Student: How can an antibody grip a surface where acidic and basic side chains lie among hydrophobic ones? That is the problem at this site on a bacterial Cupin 2 conserved barrel domain protein.

The target is: MEIPVGNLLRIASDTTDREHIHSLLVNDALRIEQIVSYGHPSPAGFWYDQPDPEWVMLVQGSATLAFDGEGAVNLKAGDYLLIPAHRRHRVESVSADALWLAVHFRQPKVTF

The starting Fv is: VH: EVQLVQSGAEVKKPGESLKISCKGSGYTYHRSRNHWVRQAPGQRLEWMGSINIYYGNTAYNQKFKDRFVFSLDTSVSTAYLQISSLKAEDTAVYYCARDKDYYLPYWGQGTTVTVSS VL: DIQMTQSPSSVSASVGDRVTITCSASQGFYGLFNWYQQKPGKAPKLLIYHTSRLHSGVPSRFSGSGSGTDFTLTISSLQPEDFATYYCQYVIDDTATFGGGTKLEIK

This is the structural model for those sequences.
């Protein structure tokens, strides 16, 4: 019996002219992604507004995340945070070697 | 709300080339891809590949890595499918679609291509 | 590459019937599964995304389920407008694969 083993630090990319996103695990409950930035921040004027919350960790490098109306957060390797659903944010700056682990997940609905 | 409008029907002879356009309106998201899907008469949907609408990087189904080229003109929010050296078997409806979070809620109306002598 | 096996290839049913369509992926666990409806001469329309999420405007008689490599679309009580061809789709990263389709016919 073989259980596949991945390595988050393994980067298999031919180019550095864009960010690369690779799915590590996807099911009905969550999506786990490797993000390799290659120094590419969010496009000018772009703000993320996501329906699901995102737990994200900067595994390698440095970055600045900007939150609409709340200023910015500087991140170094090992830092993580939870971005709530619909919290508008963008990557203001990011180092060439930045590598992220992102987890998007569904929140349970409140039932009465 | 994203809307996709494709160019009109084409009738071509074998050996000719054509270029199908897919003009998008609505927001642009740098992770969204424009997908091309082929359906020959009476046949199943075939995924041909996709192109990122911001970065322009492509992914091709191996079956369509020859003679089929995806491109963009971001200045007019338009994706293109170019088919060269047309064959009779290229007769099909060609759809463009745009993804959202790994599913396809937005579809163009389709472009009918007929290749006959 | 991932291969999709969709069954049945066709089904004949009456208004009010419960219909189940299945898809199996040759590999699983790392992609997302969607369902589409297509009527003759029209582009496909999204029904279900991410296994079980109902797309906006789709009637609640449609439901999706599954895990691993095996996925199911259920129509709990067929209506006249439900006679169409149905396609499953598996998506991983930048690639997608459609199933062979299931033609749902009246009678």
């Amino acid at each position: 019996m073989e259980i596949p083993v991945g390595n988050l630090l393994r980067i298999a990319s031919d180019t550095t002219d864009r960010e690369h996103i690779h799915s590590l695990l996807v099911n009905d409950a969550l999506r786990i992604e490797q993000i390799v930035s290659y120094g590419h921040p969010s496009p000018a004027g772009f703000w993320y507004d996501q329906p699901d919350p995102e737990w994200v960790m900067l595994v390698q490098g440095s970055a600045t995340l900007a939150f609409d109306g709340e200023g910015a957060v500087n991140l170094k390797a090992g830092d993580y945070l939870l971005i709530p659903a619909h919290r508008r944010h963008r990557v203001e700056s990011v180092s060439a070697d930045a590598l992220w682990l992102a987890v998007h997940f569904r929140q349970p609905k409140v039932t009465f | 709300e994203v809307q996709l409008v494709q160019s009109g029907a084409e009738v071509k002879k074998p050996g000719e080339s054509l270029k199908i356009s897919c003009k998008g309106s609505g927001y642009t998201y740098h992770r969204s891809r424009n997908h091309w899907v082929r359906q020959a008469p009476g046949q199943r949907l075939e995924w041909m590949g996709s192109i990122n609408i911001y970065y322009g990087n492509t992914a091709y189904n191996q079956k369509f890595k020859d003679r089929f080229v995806f491109s963009l003109d971001t200045s007019v929010s338009t994706a293109y499918l170019q088919i060269s050296s047309l064959k009779a078997e290229d007769t099909a409806v060609y759809y463009c679609a745009r993804d959202k979070d790994y599913y396809l809620p937005y579809w163009g109306q389709g472009t009918t291509v007929t290749v006959s002598s | 590459d991932i291969q999709m096996t969709q069954s049945p290839s066709s089904v004949s049913a009456s208004v009010g019937d419960r219909v189940t369509i299945t898809c199996s992926a040759s590999q699983g666990f790392y992609g997302l599964f969607n369902w589409y409806q297509q009527k003759p001469g029209k582009a496909p329309k999204l029904l279900i995304y991410h296994t079980s999420r109902l797309h906006s405007g789709v009637p609640s008689r449609f439901s999706g389920s599954g895990s691993g490599t095996d996925f199911t679309l259920t129509i709990s009580s067929l209506q006249p407008e439900d006679f169409a061809t149905y396609y499953c789709q598996y998506v991983i990263d930048d690639t997608a694969t459609f199933g062979g389709g299931t033609k749902l016919e009246i009678k």

Tutor: Every structure and binding effect here comes from computation, not experiment. Numbering is sequential along each chain, and binder residues carry VH or VL.

Student: The first step is VH D101S + VL Y30R + VL G31D. VH D101 salt-bridges target R31, while both VL residues graze target V26. How does binding change?

Tutor: Predicted binding erodes sharply, and no reliable pose emerges. Losing the salt bridge or putting charges beside valine could be responsible.

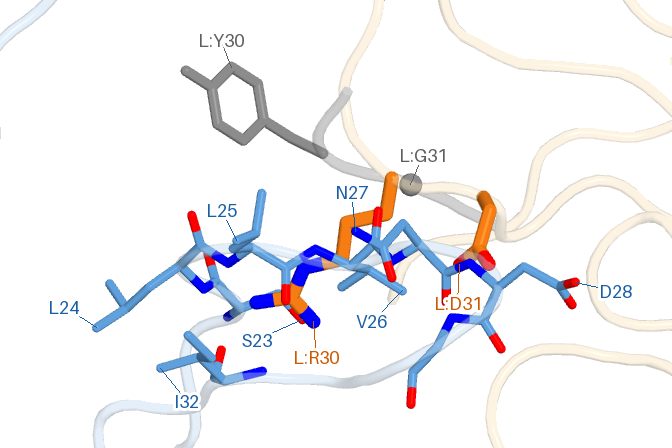
VL Y30R + VL G31D overlaid on the earlier pose, with old side chains gray, new ones orange, and target residues, including L24, L25 and V26, blue. Only one of the repeated predictions is pictured each time, with dashes for its possible hydrogen bonds; some don't hold up in repeat predictions, and the text doesn't count them.

Student: Would VH R31W + VL G31M + VL S52N be a step backward? VH R31 pairs with target E19 and lies against I21; the VL residues skim target V26, D28 and R106.

Tutor: Yes, modelled binding worsens greatly, with no trustworthy pose. Tryptophan cannot replace the charge pair, which may contribute.

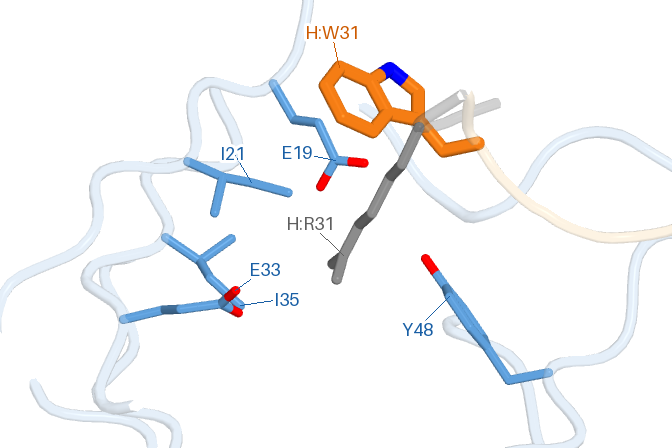
VH R31W overlaid on the earlier pose, near target E19, I21 and Y48.

Student: Does VH Y102R + VL Y30M outperform the incumbent, still our starting design? VH Y102 rests on target R31; VL Y30 brushes target P4 and L24 through V26.

Tutor: Yes, it outperforms in the prediction and becomes the incumbent. VH R102 salt-bridges target E33 and hydrogen-bonds to S23, plausibly outweighing repulsion from target R31. VL M30 makes only light contact, though its contribution is not isolated.

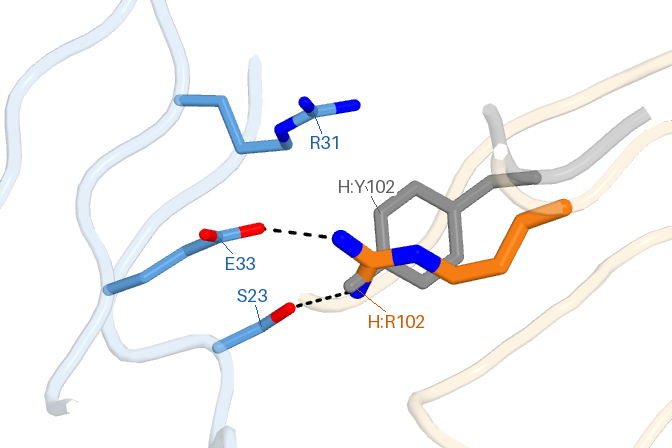
VH Y102R with target S23, R31 and E33.

Student: Would you expect VH Y54R + VL L32V to loosen the hold? The tyrosine contacts target P43, and the leucine target V26 and R31.

Tutor: Yes, the predicted hold loosens. VH R54 still meets target P43, but VL V32 hardly reaches target V26, suggesting valine is too short.

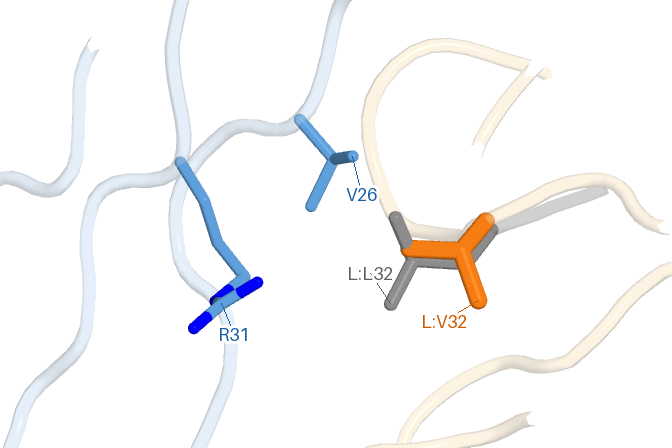
VL L32V with target V26 and R31.

Student: Explain briefly how VH R31M + VL S52W changes binding. VH R31 engages target E19, I21 and Y48; VL S52 hydrogen-bonds to target R106.

Tutor: It erodes computed binding. VL W52 lies against target D28, D52 and R106, but VH M31 loses the salt bridge and a hydrogen bond to target Y48, probably the greater cost.

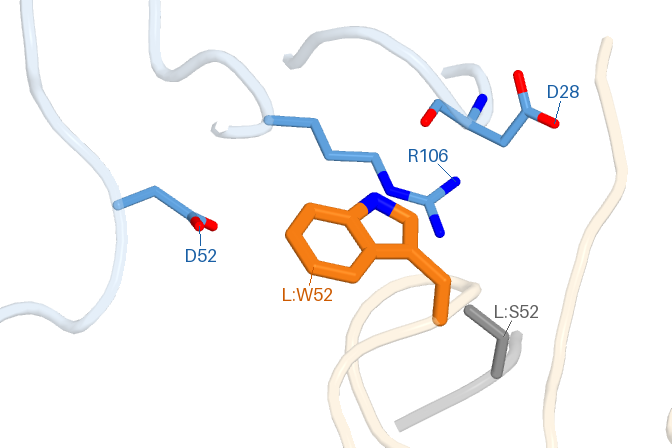
VL S52W with target D28, D52 and R106.

Student: Would VH R31P + VH N57R be a setback? The arginine has those same partners, and the asparagine touches target R18.

Tutor: Yes, predicted binding is far worse, without a dependable pose. Proline removes the charge facing target E19, and VH R57 may repel target R18.

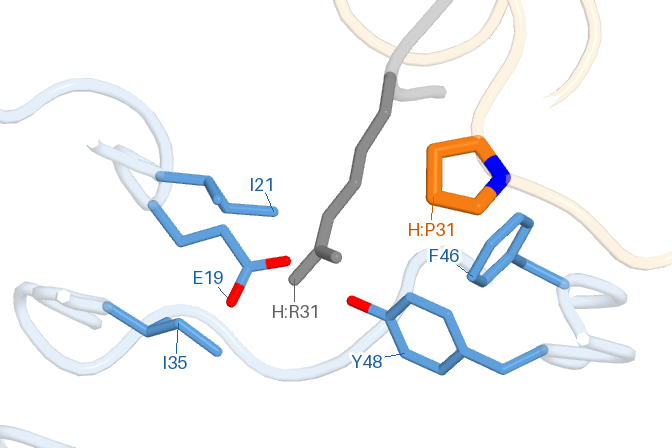
VH R31P with target E19, I21 and Y48.

Student: Does VH Y29I + VH H30P + VL S52Y beat the incumbent? Both VH residues contact target F46 and Y48, the histidine hydrogen-bonding to target E19 and Y48. The serine bonds to target R106.

Tutor: Yes, it is predicted to bind better, and all three carry forward. The pose shifts: VH P30 nestles against target S42, F46 and Y48, VH I29 makes little contact, and VL Y52 covers target V26 through D28. Ring packing may repay the lost hydrogen bonds.

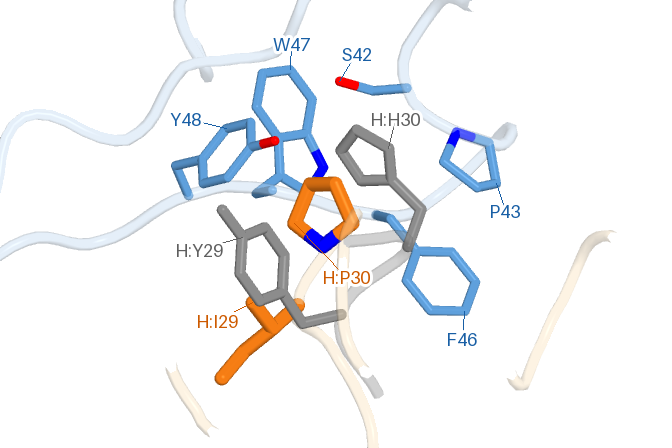
VH H30P + VH Y29I near target S42, F46 and Y48, with the old binder overlaid on the new pose.

Student: Should VH Y54I + VH R102A weaken the grip? The tyrosine sits on target P43 and F46; the arginine touches target I21 and pairs with E33.

Tutor: Yes, the modelled grip weakens drastically, leaving no credible pose. Losing both an aromatic ring and a salt bridge is the likely cause.

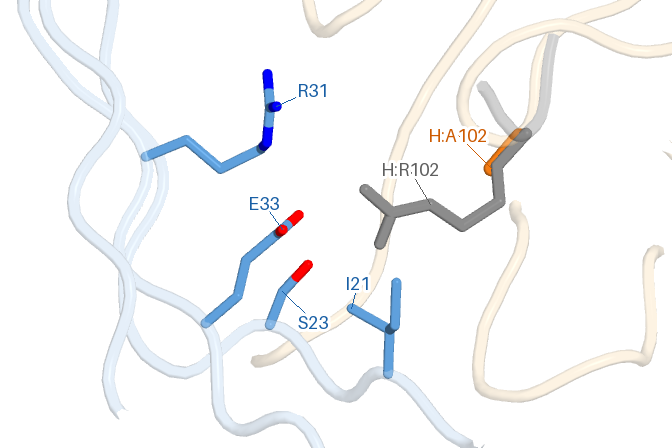
VH R102A overlaid on the earlier pose, near target I21, R31 and E33.

Student: What does VH Y54R + VL D94L do to binding? The tyrosine covers target P43 and F46, and the aspartate salt-bridges target R18.

Tutor: It severely erodes predicted binding, and the pose is uncertain. Leucine cannot balance target R18, and arginine may suit the nonpolar patch less than tyrosine.

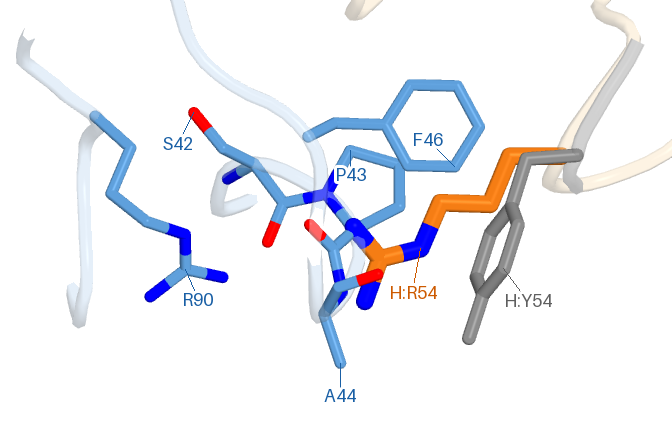
VH Y54R overlaid on the earlier pose, near target P43, F46 and R90.

Student: Would VH I29Y + VH Y55W be a step backward? The isoleucine grazes target F46 and W47; VH Y55 meets target P43 and hydrogen-bonds to the P41 backbone.

Tutor: No, a predicted step forward, and the new incumbent. The restored VH Y29 leans on target Y48, VH W55 stays against target P43, and VH T28 gains target F46. Broader packing probably helps.

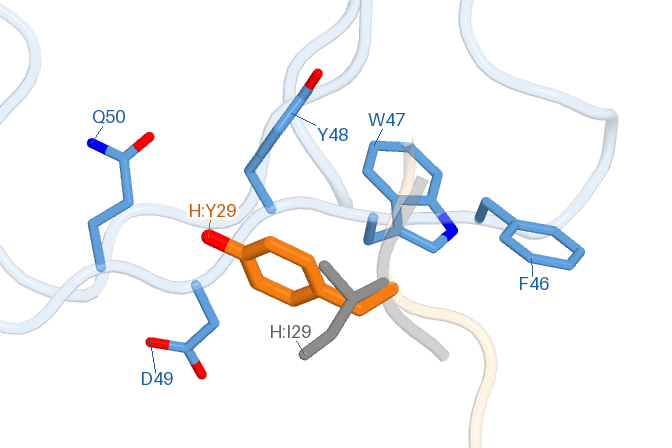
VH I29Y with target F46, W47 and Y48.

Student: Does VH W55Y + VL L32F + VL D94E outperform it? The old residues contact target P43, V26 and R18, respectively.

Tutor: No, it underperforms in the model. The pose shifts, VH Y55 moves to target R18 and E19, and VL F32 adds target R31. VL E94 loses the salt bridge despite keeping its charge, so geometry may matter.

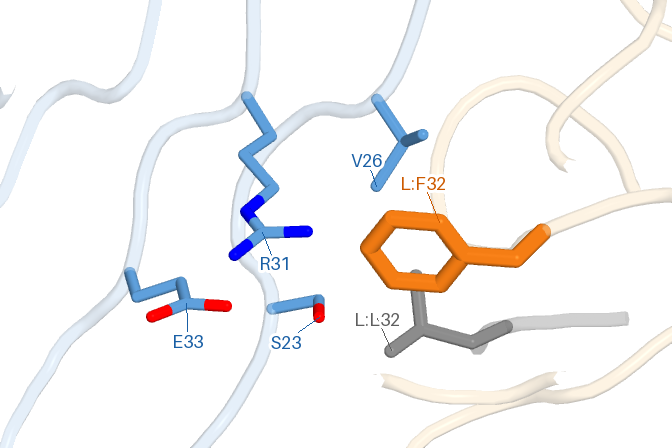
VL L32F with target S23, V26, R31 and E33.

Student: Would you expect VL L32F + VL Y52S to loosen the hold? Both old residues touch target V26, the tyrosine also N27 and D28.

Tutor: No, the predicted hold is about unchanged, so the incumbent stays. In a shifted pose, VL S52 hydrogen-bonds to target D28 and R106 while VL F32 reaches target R31, perhaps offsetting lost packing.

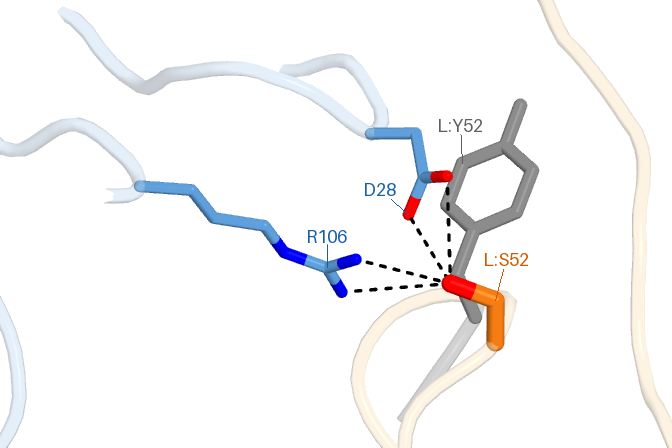
VL Y52S near target D28 and R106, with the old binder overlaid on the new pose.

Student: How does VH T28L + VL I92K affect binding? The threonine touches target F46 and shares a backbone hydrogen bond with W47; the isoleucine skims target H22.

Tutor: It erodes computed binding. VH L28 keeps the packing without the bond, VL K92 finds no steady partner, and neighbouring VL D93 loses hydrogen bonds to target H20 and I21. Those losses may explain it.

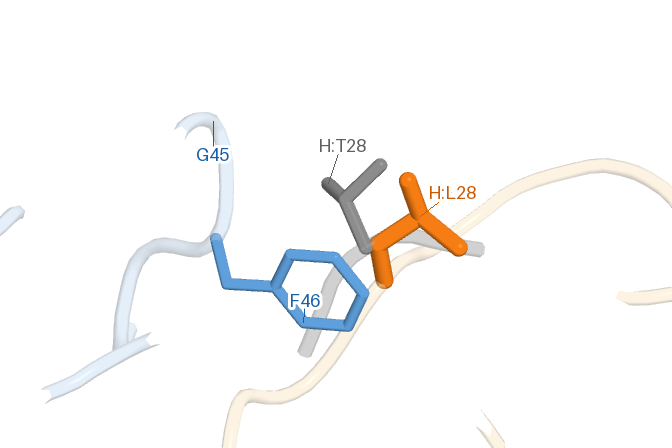
VH T28L with target G45 and F46.

Student: Would VL L32F + VL H55Q set the binder back? The leucine rests on target V26; the histidine has no lasting target contact.

Tutor: Yes, predicted binding worsens. VL F32 adds target R31 and VL Q55 remains unengaged. The pose shifts and VH T28 loses target F46 and W47, but similar losses accompany the tie for VL L32F + VL Y52S, so contacts don't fully explain this.

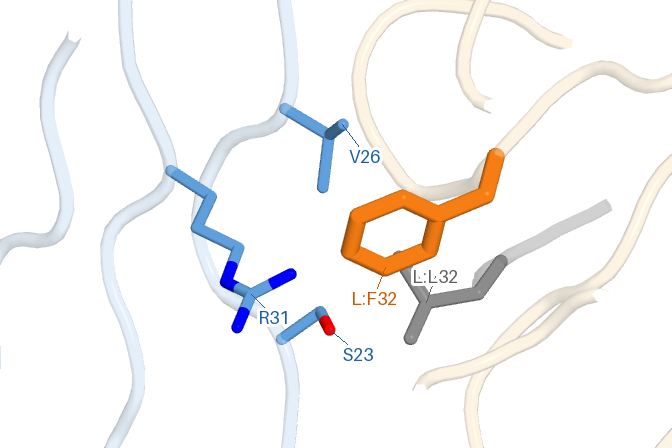
VL L32F with target S23, V26 and R31.

Student: Does VH T28L + VH W55Y outperform the incumbent? The threonine holds target F46 and W47, and the tryptophan target P43.

Tutor: No, they are predicted to perform alike, and the incumbent stays. The backbone bond to target W47 goes, but VH Y55 bonds to the target P41 backbone, possibly compensating.

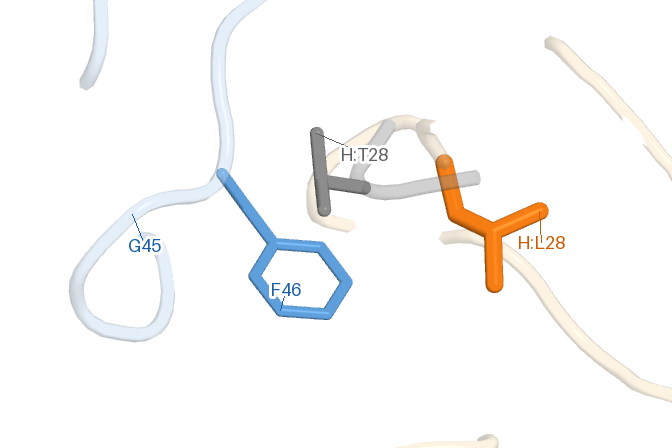
VH T28L beside target G45 and F46.

Student: Which design is best overall?

Tutor: The one carrying VH H30P + VH Y55W + VH Y102R + VL Y30M + VL S52Y. It is predicted to bind far better than the start, with a confidently modelled interface.

Its sequence is: VH: EVQLVQSGAEVKKPGESLKISCKGSGYTYPRSRNHWVRQAPGQRLEWMGSINIYWGNTAYNQKFKDRFVFSLDTSVSTAYLQISSLKAEDTAVYYCARDKDRYLPYWGQGTTVTVSS VL: DIQMTQSPSSVSASVGDRVTITCSASQGFMGLFNWYQQKPGKAPKLLIYHTYRLHSGVPSRFSGSGSGTDFTLTISSLQPEDFATYYCQYVIDDTATFGGGTKLEIK

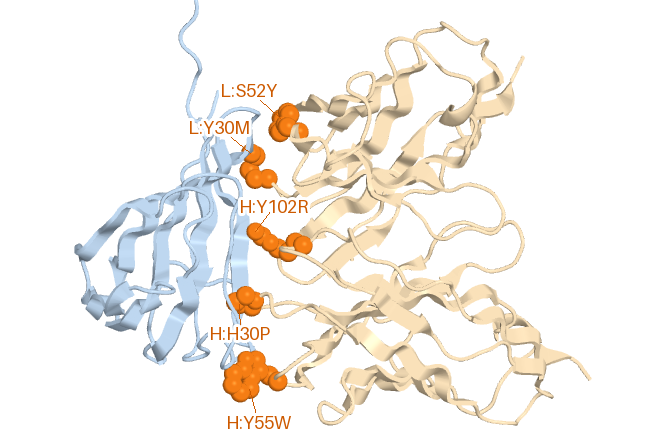
The final complex, with the target pale blue, the binder pale orange, and side chains differing from the start as orange spheres.

Student: So what does this target want from a binder?

Tutor: The substitutions come in groups, so individual credit is inferred. The predictions favor matched charges: arginines at VH 31 and 102 for target E19 and E33, and aspartates at VH 101 and VL 94 for target R31 and R18.

They also favor rings against the target loop spanning P43 to Y48: proline at VH 30 and aromatics at VH 29, 54 and 55. Around target V26, they favor VL M30, L32 and Y52, although serine at VL 52 can tie when paired with VL F32.

Avoid removing those salt bridges, putting arginine at VH 54, or disturbing the hydrogen bonds of VL D93. No variant that shrinks or enlarges VL L32 improves predicted binding.